The target is a NUDIX domain-containing protein from Pseudokineococcus.

Target sequence: MDGAAGRTDEEAVRRQRVAAYVLCRRGEAVLLSRLSPGTPRPGLWSLPGGGLEHGEHPREGARREAHEETGLDVVVGDVLDVGSSHFTGRAPDGRLEDFHGISLVFAGETDDEREPVVLDVGGTSDAAAWVPLADLASGAVGVTEVVRLALAAG

Starting minibinder sequence: MEIEFTPSNIDAIEIFISAYMKAYEDSGDEKLKKIAEELQEAIDEFAENGNSSEKLNEILKKYFIKN

This is the structural model for those sequences.
């Protein structure tokens, strides 16, 4: 065995992340939040959602993220779509990560009439709105891929 | 390569980008920032040109191995 370089006998560290998102419609609009400047794709709009905390039920995670990112209380319902991504990449500290991301997209609804506003200031979102579907269709509003998938599924 | 750009793969790659940007902010190591920028370029290439981009495929092969 060559044990000379740490990489020759290093196994990838297994890492699993589950994220939950919610698709809420109101008339011909969908509830979205805009990615902030510190994120990889700033200025694009995405579904409210994000990674689960340890021990958190996925529907509770989607509800929590929606509240943090939009200020609205939502009711999280059925699963619309499940995504899986599994590959090995290097983390910034040089270790191999055998990464498995699971994404859950839920249907949601809300009767909360407040204007959407980001409560988690300084986080991953810097705006929230009911975005007209026509603006998504025309390309006037740029969105992440999870938005397109959710709309197709729901 | 075997990695196809999908919404789930994009989300996962963005997690790696965020990790590299954070490490750059903590250390000042410009190599980490360049990696994050190159990965960001891959996502931008996908948004513009889809999975047919040779540039996208070269970046993905450089940084990732499909399991």
């Amino acid at each position: 065995m060559d044990g000379a370089a740490g990489r020759t006998d290093e196994e990838a560290v297994r890492r699993q992340r589950v994220a939950a998102y919610v698709l809420c419609r109101r008339g011909e609009a969908v509830l979205l939040s805009r990615l902030s400047p510190g994120t990889p794709r700033p200025g694009l709009w995405s579904l409210p959602g994000g990674g689960l905390e340890h021990g958190e039920h996925p529907r509770e995670g989607a509800r929590r993220e929606a509240h943090e990112e939009t200020g609205l209380d939502v009711v999280v319902g059925d699963v619309l779509d499940v995504g899986s991504s599994h590959f090995t990449g290097r983390a910034p500290d040089g270790r191999l990560e055998d990464f498995h991301g699971i994404s859950l997209v839920f249907a949601g609804e809300t009767d909360d009439e407040r204007e959407p506003v980001v409560l988690d200031v300084g986080g991953t979102s810097d705006a929230a709105a009911w975005v007209p579907l026509a603006d998504l269709a025309s390309g006037a509003v740029g969105v992440t891929e999870v938005v397109r998938l959710a709309l197709a599924a729901g | 390569m075997e990695i196809e750009f999908t919404p789930s793969n994009i989300d996962a790659i963005e997690i790696f980008i965020s990790a590299y940007m954070k490490a750059y902010e903590d250390s000042g190591d410009e190599k980490l920032k360049k990696i994050a920028e190159e990965l960001q370029e891959a996502i931008d290439e996908f948004a513009e040109n889809g999975n047919s981009s040779e540039k996208l495929n070269e970046i993905l092969k450089k940084y990732f191995i499909k399991n």

Every structure and every effect on binding described here is a computational prediction, not a measurement.

## Variant 1: positions 16, 64 and 65

Together, the binder swaps p.Phe16Ile, p.Phe64Asp and p.Ile65Val are predicted to be severely damaging, so the starting design remains the current lead. Both original phenylalanines rest against target Phe87 and Gly89, while binder Ile65 shares a backbone hydrogen bond with target Thr88. The variant cannot be placed reliably on the target. Removing aromatic surface and adding charge at a nonpolar patch is a plausible cause.

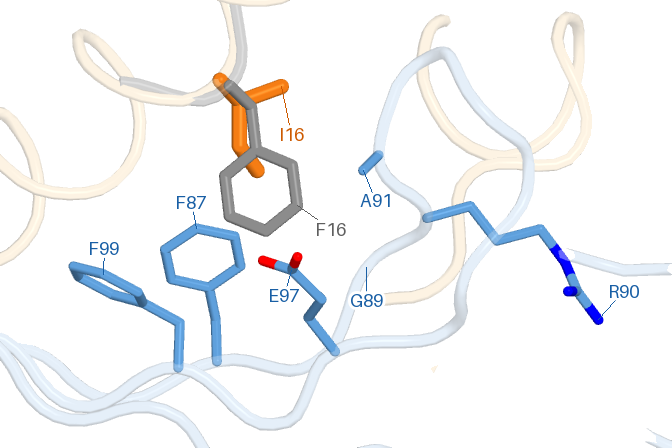
The p.Phe16Ile swap, old side chain in gray and new in orange, with target residues including Phe87, Gly89 and Phe99 in blue. These views use one predicted model apiece and draw its polar contacts as dashes; the text follows the consensus of the predictions, so the two can differ.

## Variant 2: positions 15 and 46

Combining p.Ile15Ala with p.Phe46Pro is predicted to weaken binding greatly, and neither is kept. In the current lead, Ile15 contacts target Arg17 and Phe99, and Phe46 meets target Glu145. No dependable bound arrangement emerges for the variant. Alanine offers less surface, and proline could disrupt the binder's second helix, so either may be responsible.

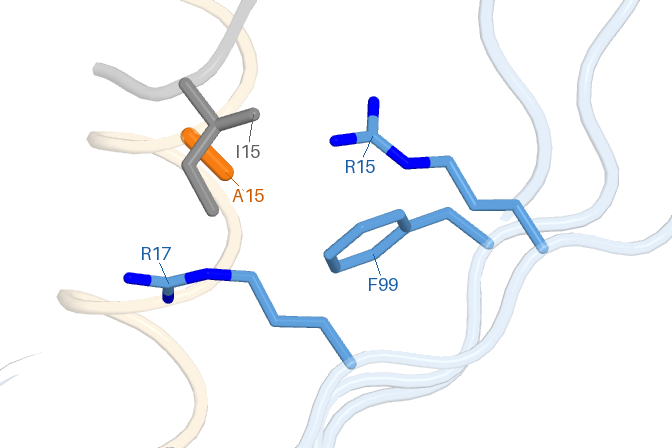
The p.Ile15Ala swap beside target Arg15, Arg17 and Phe99.

## Variant 3: positions 12 and 66

The pair p.Ala12Gly and p.Lys66Arg is predicted to be neutral, leaving the current lead in place. Binder Ala12 nestles against target Phe87 and Phe99, which glycine, lacking the methyl group, only grazes. Binder Lys66 brushes target His86 and Phe87, while arginine finds no lasting partner.

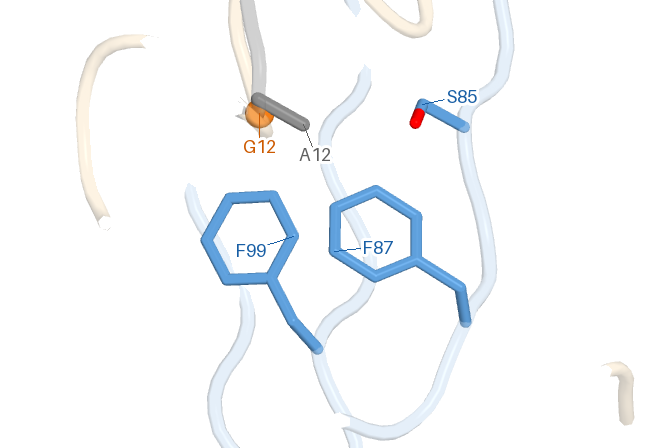
The p.Ala12Gly swap with target Ser85, Phe87 and Phe99.

## Variant 4: position 64

On its own, p.Phe64Leu underperforms in silico and is dropped. The binder's phenylalanine spans target Phe87 and Gly89, whereas leucine reaches only Phe87. Glycine leaves its backbone exposed, and a flat ring probably covers that surface better than a smaller, branched side chain.

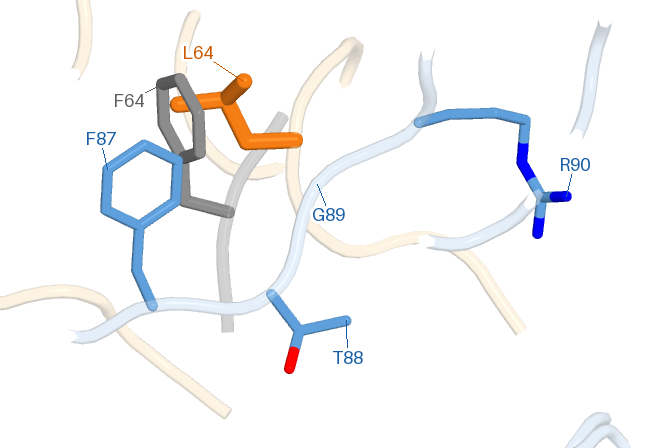
The p.Phe64Leu swap along target Phe87 through Arg90.

## Variant 5: positions 3 and 23

Introducing p.Ile3Val and p.Ala23Tyr is predicted to be harmful, so the current lead stands. Binder Val3 engages target Phe87 more closely than isoleucine does, and binder Tyr23 keeps alanine's contact with target Pro92 while adding Asp93. These gains do not explain the result, but they show that more contact need not mean a better design.

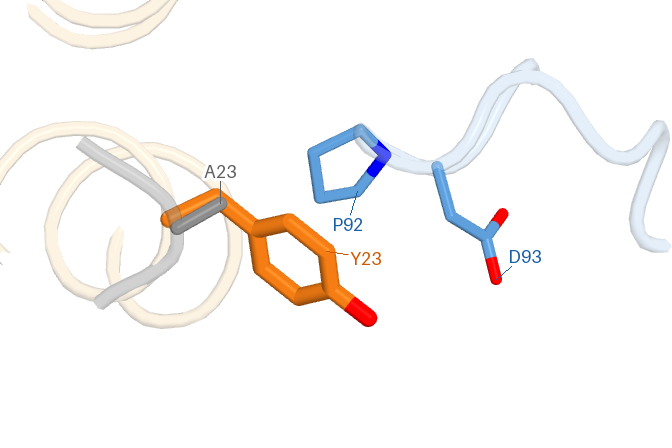
The p.Ala23Tyr swap near target Pro92 and Asp93.

## Variant 6: position 15

The swap p.Ile15Tyr is predicted to strengthen binding, and this variant becomes the current lead. Isoleucine lies against target Arg17 and Phe99. Tyrosine keeps Phe99, leans on target Glu97, and hydrogen-bonds to target Arg15 and Glu97. A ring tipped with a hydroxyl seems well suited to this partly aromatic, partly charged site.

Nearby, the backbone of binder Ser8, Asn9 and Ala12 gains hydrogen bonds to target Ser85, while binder Pro7 leaves target Leu149. That adjustment may also contribute.

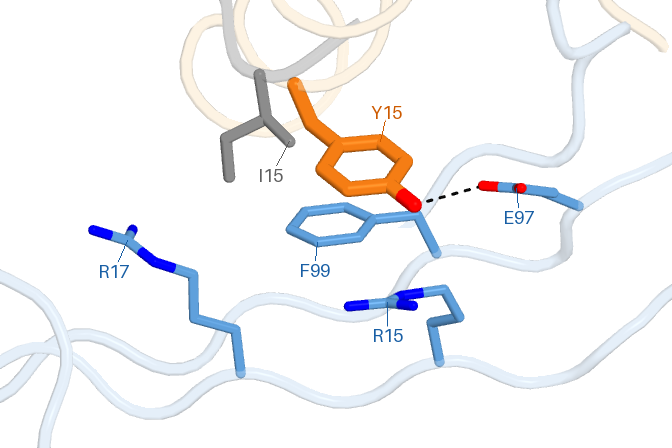
The p.Ile15Tyr swap among target Arg15, Arg17, Glu97 and Phe99.

## Variant 7: positions 15 and 61

Pairing p.Tyr15Thr with p.Lys61Glu is predicted to be deleterious, so Tyr15 stays. Threonine hydrogen-bonds to target Arg17 and still contacts Phe99, but loses Arg15 and Glu97. The binder's backbone bonds to target Ser85 disappear too. Binder position 61 stays off the target in both forms, making the missing tyrosine the likelier cause, although the charge reversal could matter.

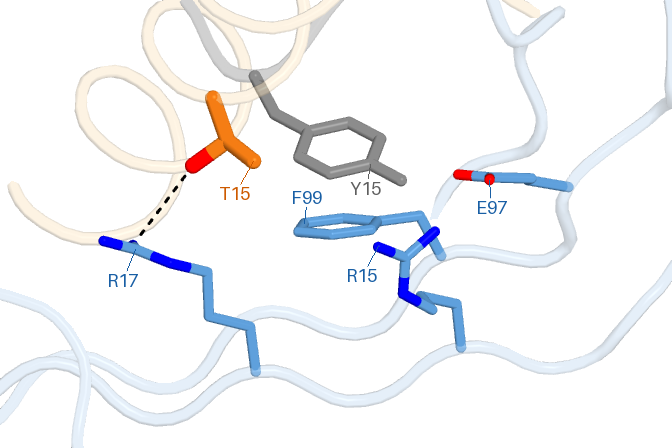
The p.Tyr15Thr swap among target Arg15, Arg17, Glu97 and Phe99.

## Variant 8: positions 9 and 20

With p.Asn9Ser and p.Tyr20Gln, the design underperforms by a wide margin in silico and is set aside. Binder Ser9 keeps the backbone bond to target Ser85 but trades asparagine's bond to target His86 for contact with Phe87. Binder Tyr20 covers target Ala91 and Pro92 and hydrogen-bonds to the backbone of Arg90 and Ala91, whereas glutamine retains only Pro92. A looser hold on this target loop may account for much of the decline.

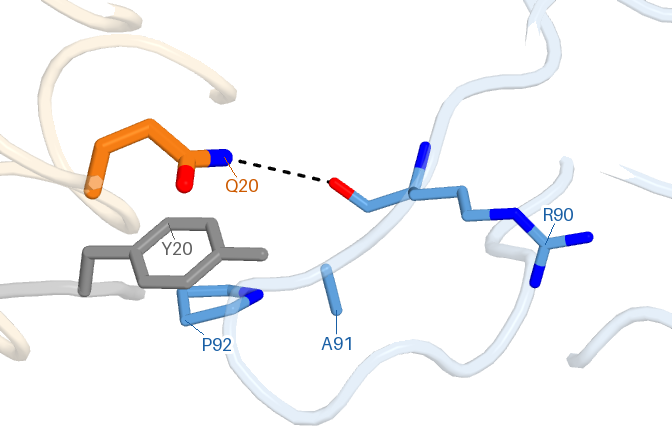
The p.Tyr20Gln swap beside target Arg90, Ala91 and Pro92.

## Variant 9: positions 4 and 63

The swaps p.Glu4Leu and p.Tyr63Met are jointly predicted to weaken binding and are discarded. Binder position 4 has no persistent target partner either way, and methionine loses only tyrosine's faint contact with target Arg90. Elsewhere, binder Met21 leaves target Gly38 and Thr39 as binder Gln40 engages target Arg41. The contacts offer no clear explanation.

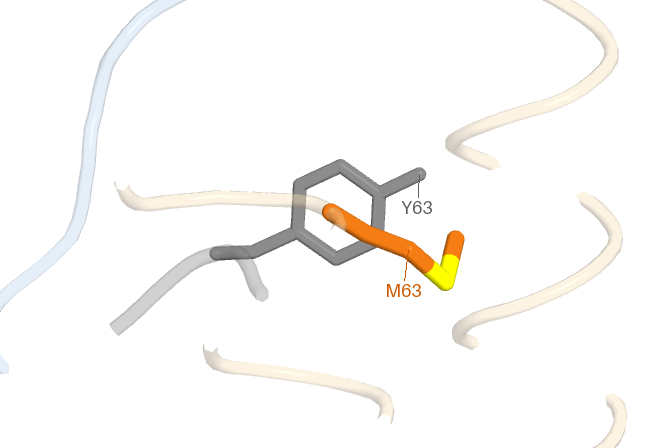
The p.Tyr63Met swap, with the old binder overlaid on the new pose and no target residue close enough to draw.

## Variant 10: positions 16 and 63

Making p.Phe16Trp and p.Tyr63Asp together is predicted to be highly deleterious, and the current lead is unchanged. Tryptophan keeps phenylalanine's contacts with target Gly89, Arg90, Glu97 and Phe99, adding Phe87 and Ala91. Aspartate loses the light touch on target Arg90. The binder also moves, separating its Ala12 from target Ser85 and its Glu14 from target Pro40. The larger ring may wedge the helix out of position, though the new charge could share the blame.

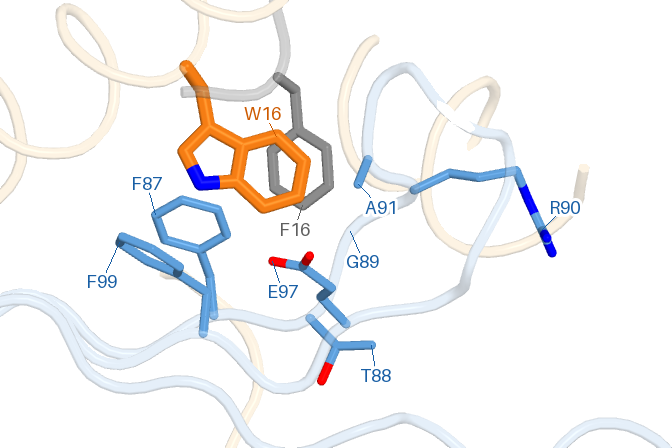
The p.Phe16Trp swap with target Phe87 through Ala91, Glu97 and Phe99.

## Variant 11: position 14

The single swap p.Glu14Arg is predicted to be damaging and is not retained. Binder Glu14 sits against target Pro40 and forms a salt bridge with target Arg41. Arginine contacts target Thr144 instead, and the binder repositions, losing its backbone bonds to target Ser85. The reversal probably turns attraction to Arg41 into repulsion.

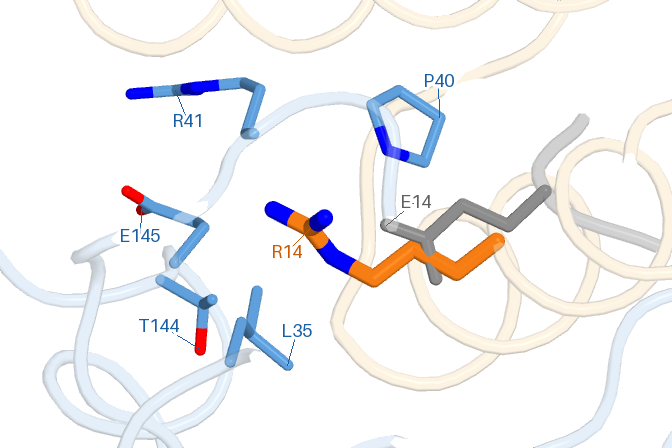
The p.Glu14Arg swap near target Pro40, Arg41, Thr144 and Glu145.

## Variant 12: positions 7 and 11

The variant carrying p.Pro7His and p.Asp11Thr underperforms in silico, and neither swap goes forward. Histidine hydrogen-bonds to target Glu145, which proline only skims. Threonine, like aspartate, makes marginal contact with target Ser85 and Ser103. Farther away, binder Phe16 loses target Arg90, and binder Met21 loses target Gly38 and Thr39. Those losses may outweigh the new bond.

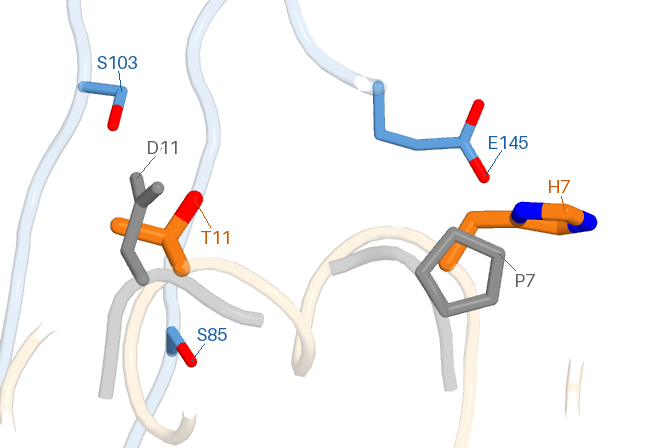
The p.Asp11Thr and p.Pro7His swaps with target Ser85, Ser103 and Glu145.

## Variant 13: positions 4 and 20

Together, p.Glu4Gln and p.Tyr20Phe are predicted to be harmful, so both are dropped. Binder position 4 again has no regular target partner. Phenylalanine preserves the ring contact with target Ala91 and Pro92 but cannot hydrogen-bond to the backbone of Arg90 and Ala91. Binder Ile13 also loses target Phe87. This suggests that tyrosine's hydroxyl matters, although its removal is not tested alone.

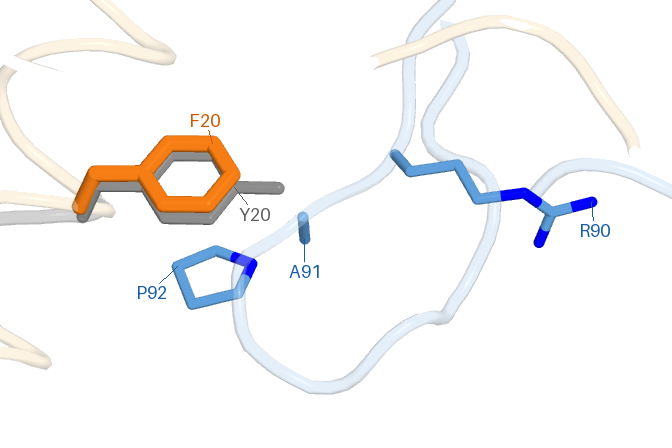
The p.Tyr20Phe swap beside target Arg90, Ala91 and Pro92.

## Variant 14: positions 11 and 21

Combining p.Asp11Pro with p.Met21Leu is predicted to be advantageous, and both join Tyr15 in the current lead. Proline settles against target Ser85, which aspartate only brushes. Leucine keeps methionine's contact with target Thr39 but gives up Gly38. Proline is often tolerated near the start of a helix, and here it may avoid partly burying an unpaired charge. Neither swap can be credited separately.

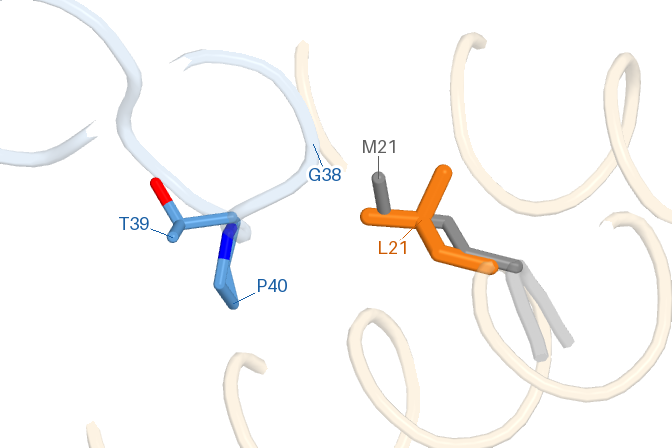
The p.Met21Leu swap near target Gly38, Thr39 and Pro40.

## Variant 15: position 64

In this background, p.Phe64Leu is predicted to be tolerated, without displacing the current lead. Phenylalanine and leucine both rest on target Phe87 alone. Unlike in variant 4, there is no close contact with target Gly89 to lose, which may explain the difference. Binder Gln40 and Asp44 lose bonds to target Thr39 and Arg41, respectively, at little apparent cost.

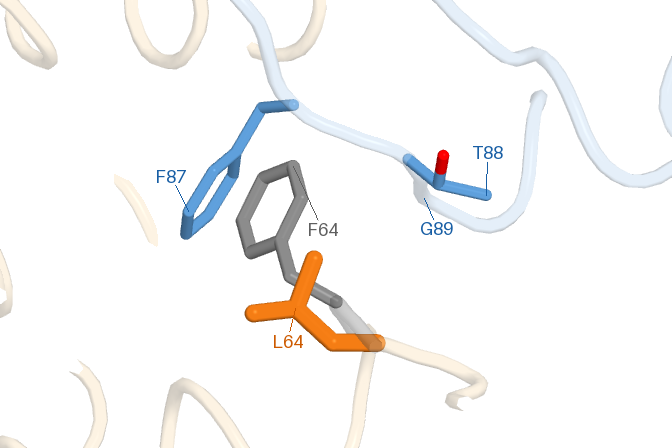
The p.Phe64Leu swap along target Phe87, Thr88 and Gly89.

## Variant 16: position 9

The swap p.Asn9Gln is predicted to be neutral and is not adopted. The backbone bond from binder Asn9 to target Ser85 gives way to glancing contacts with target Ser85, His86 and Phe87. That particular bond appears dispensable.

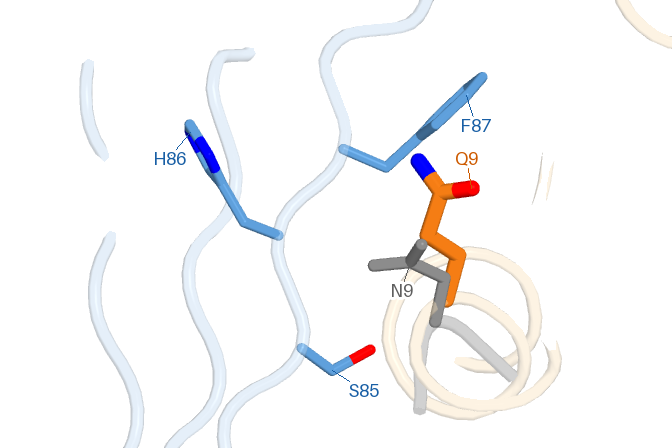
The p.Asn9Gln swap along target Ser85, His86 and Phe87.

## Variant 17: position 40

By itself, p.Gln40Met is predicted to be harmless but no improvement, so the current lead stands. Glutamine contacts target Pro40 and hydrogen-bonds to the backbone of Thr39 and Pro40. Methionine forgoes those bonds and lies against target Pro40 and Pro42. The added nonpolar contact seems to offset the lost polar interactions.

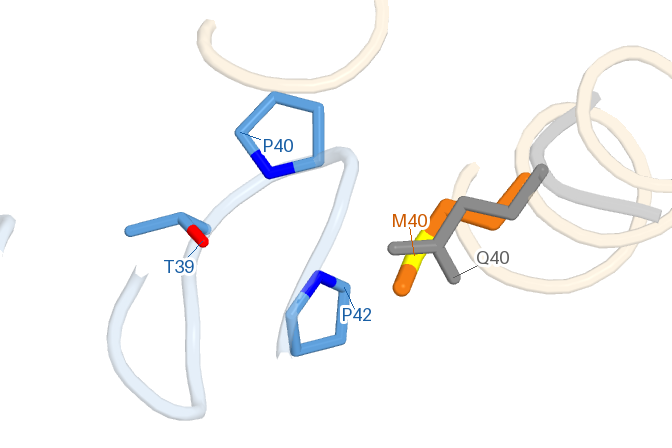
The p.Gln40Met swap near target Thr39, Pro40 and Pro42.

## Variant 18: positions 19, 40 and 47

With p.Ala19Leu, p.Gln40Met and p.Ala47Ile, the design outperforms the current lead in silico and replaces it. Binder Leu19 meets target Pro92, as alanine does, and binder Met40 keeps target Pro40 without glutamine's hydrogen bonds. Binder position 47 remains on the fringe of target Arg41 and Glu145.

Elsewhere, binder Leu21 gains target Pro40 and binder Asn67 bonds to the backbone of target His86 and Thr88, while binder Asp44 loses its salt bridge with target Arg41. Since p.Gln40Met alone is predicted to be neutral, the benefit probably involves a larger nonpolar side chain at 19 or 47, perhaps in concert with methionine.

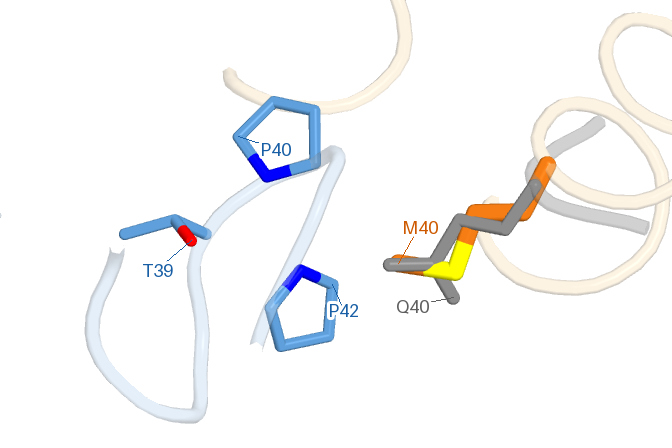
The p.Gln40Met swap with target Thr39, Pro40 and Pro42.

## Variant 19: positions 12, 23 and 63

The combination of p.Ala12Lys, p.Ala23Met and p.Tyr63Gln is predicted to weaken binding sharply and is rejected. Binder Met23 preserves contact with target Pro92, and binder Gln63 preserves a backbone bond to target Arg90. Binder Lys12 still touches target Ser85 and Phe87 but loses Phe99 and the backbone bond to Ser85, and binder residues 8 to 10 also lose contacts. A long, charged side chain probably fits poorly in alanine's snug aromatic niche, although this swap is not isolated.

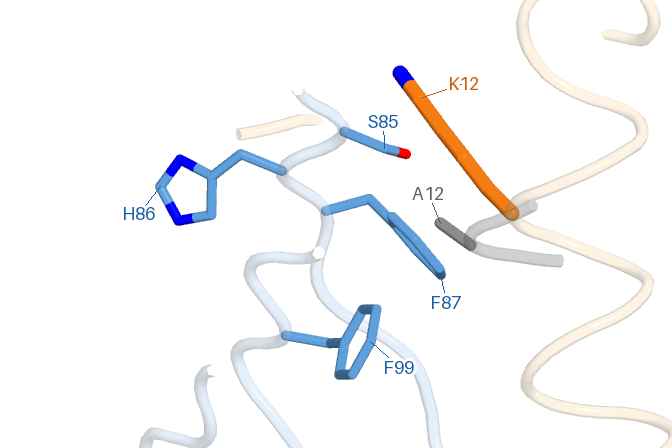
The p.Ala12Lys swap among target Ser85, His86, Phe87 and Phe99.

## What the predictions favor

The best design overall is variant 18, which carries p.Asp11Pro, p.Ile15Tyr, p.Ala19Leu, p.Met21Leu, p.Gln40Met and p.Ala47Ile. It far outperforms the starting design in silico, and its interface is modelled with confidence.

Final sequence: MEIEFTPSNIPAIEYFISLYLKAYEDSGDEKLKKIAEELMEAIDEFIENGNSSEKLNEILKKYFIKN

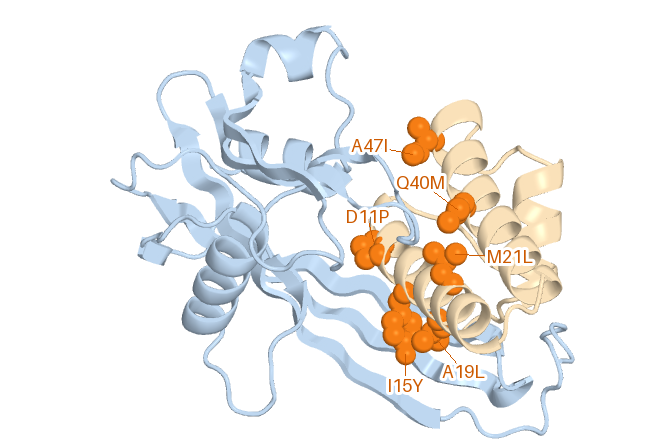
The whole final complex, target in pale blue and binder in pale orange, with side chains that differ from the start as orange spheres.

The binder's first helix carries most of the modelled interface. The predictions favor a small residue at binder position 12, facing target Phe87 and Phe99, with the helix backbone close enough to bond to target Ser85. The clearest single gain is tyrosine at 15, which links target Phe99 and Glu97. Phenylalanine at 16 covers target Gly89 and Phe99, tyrosine at 20 offers both ring and hydroxyl to target Arg90 through Pro92, and glutamate at 14 complements target Arg41.

Around this core, the predictions favor nonpolar binder residues, though only in combination: Pro11 and Leu21 against target Ser85 and Thr39, respectively, and Leu19 and Met40 against target Pro92 and Pro40, accompanied by the peripheral Ile47. In the binder's tail, Ile65 and Asn67 hydrogen-bond to the target strand around Thr88, and phenylalanine is the safer choice at 64.

The predictions argue against a positive charge at binder position 14. On the less direct evidence of combined swaps, they also discourage a long, charged residue at 12, small side chains at 15, isoleucine or tryptophan at 16, loss of tyrosine at 20, proline at 46 and aspartate at 64.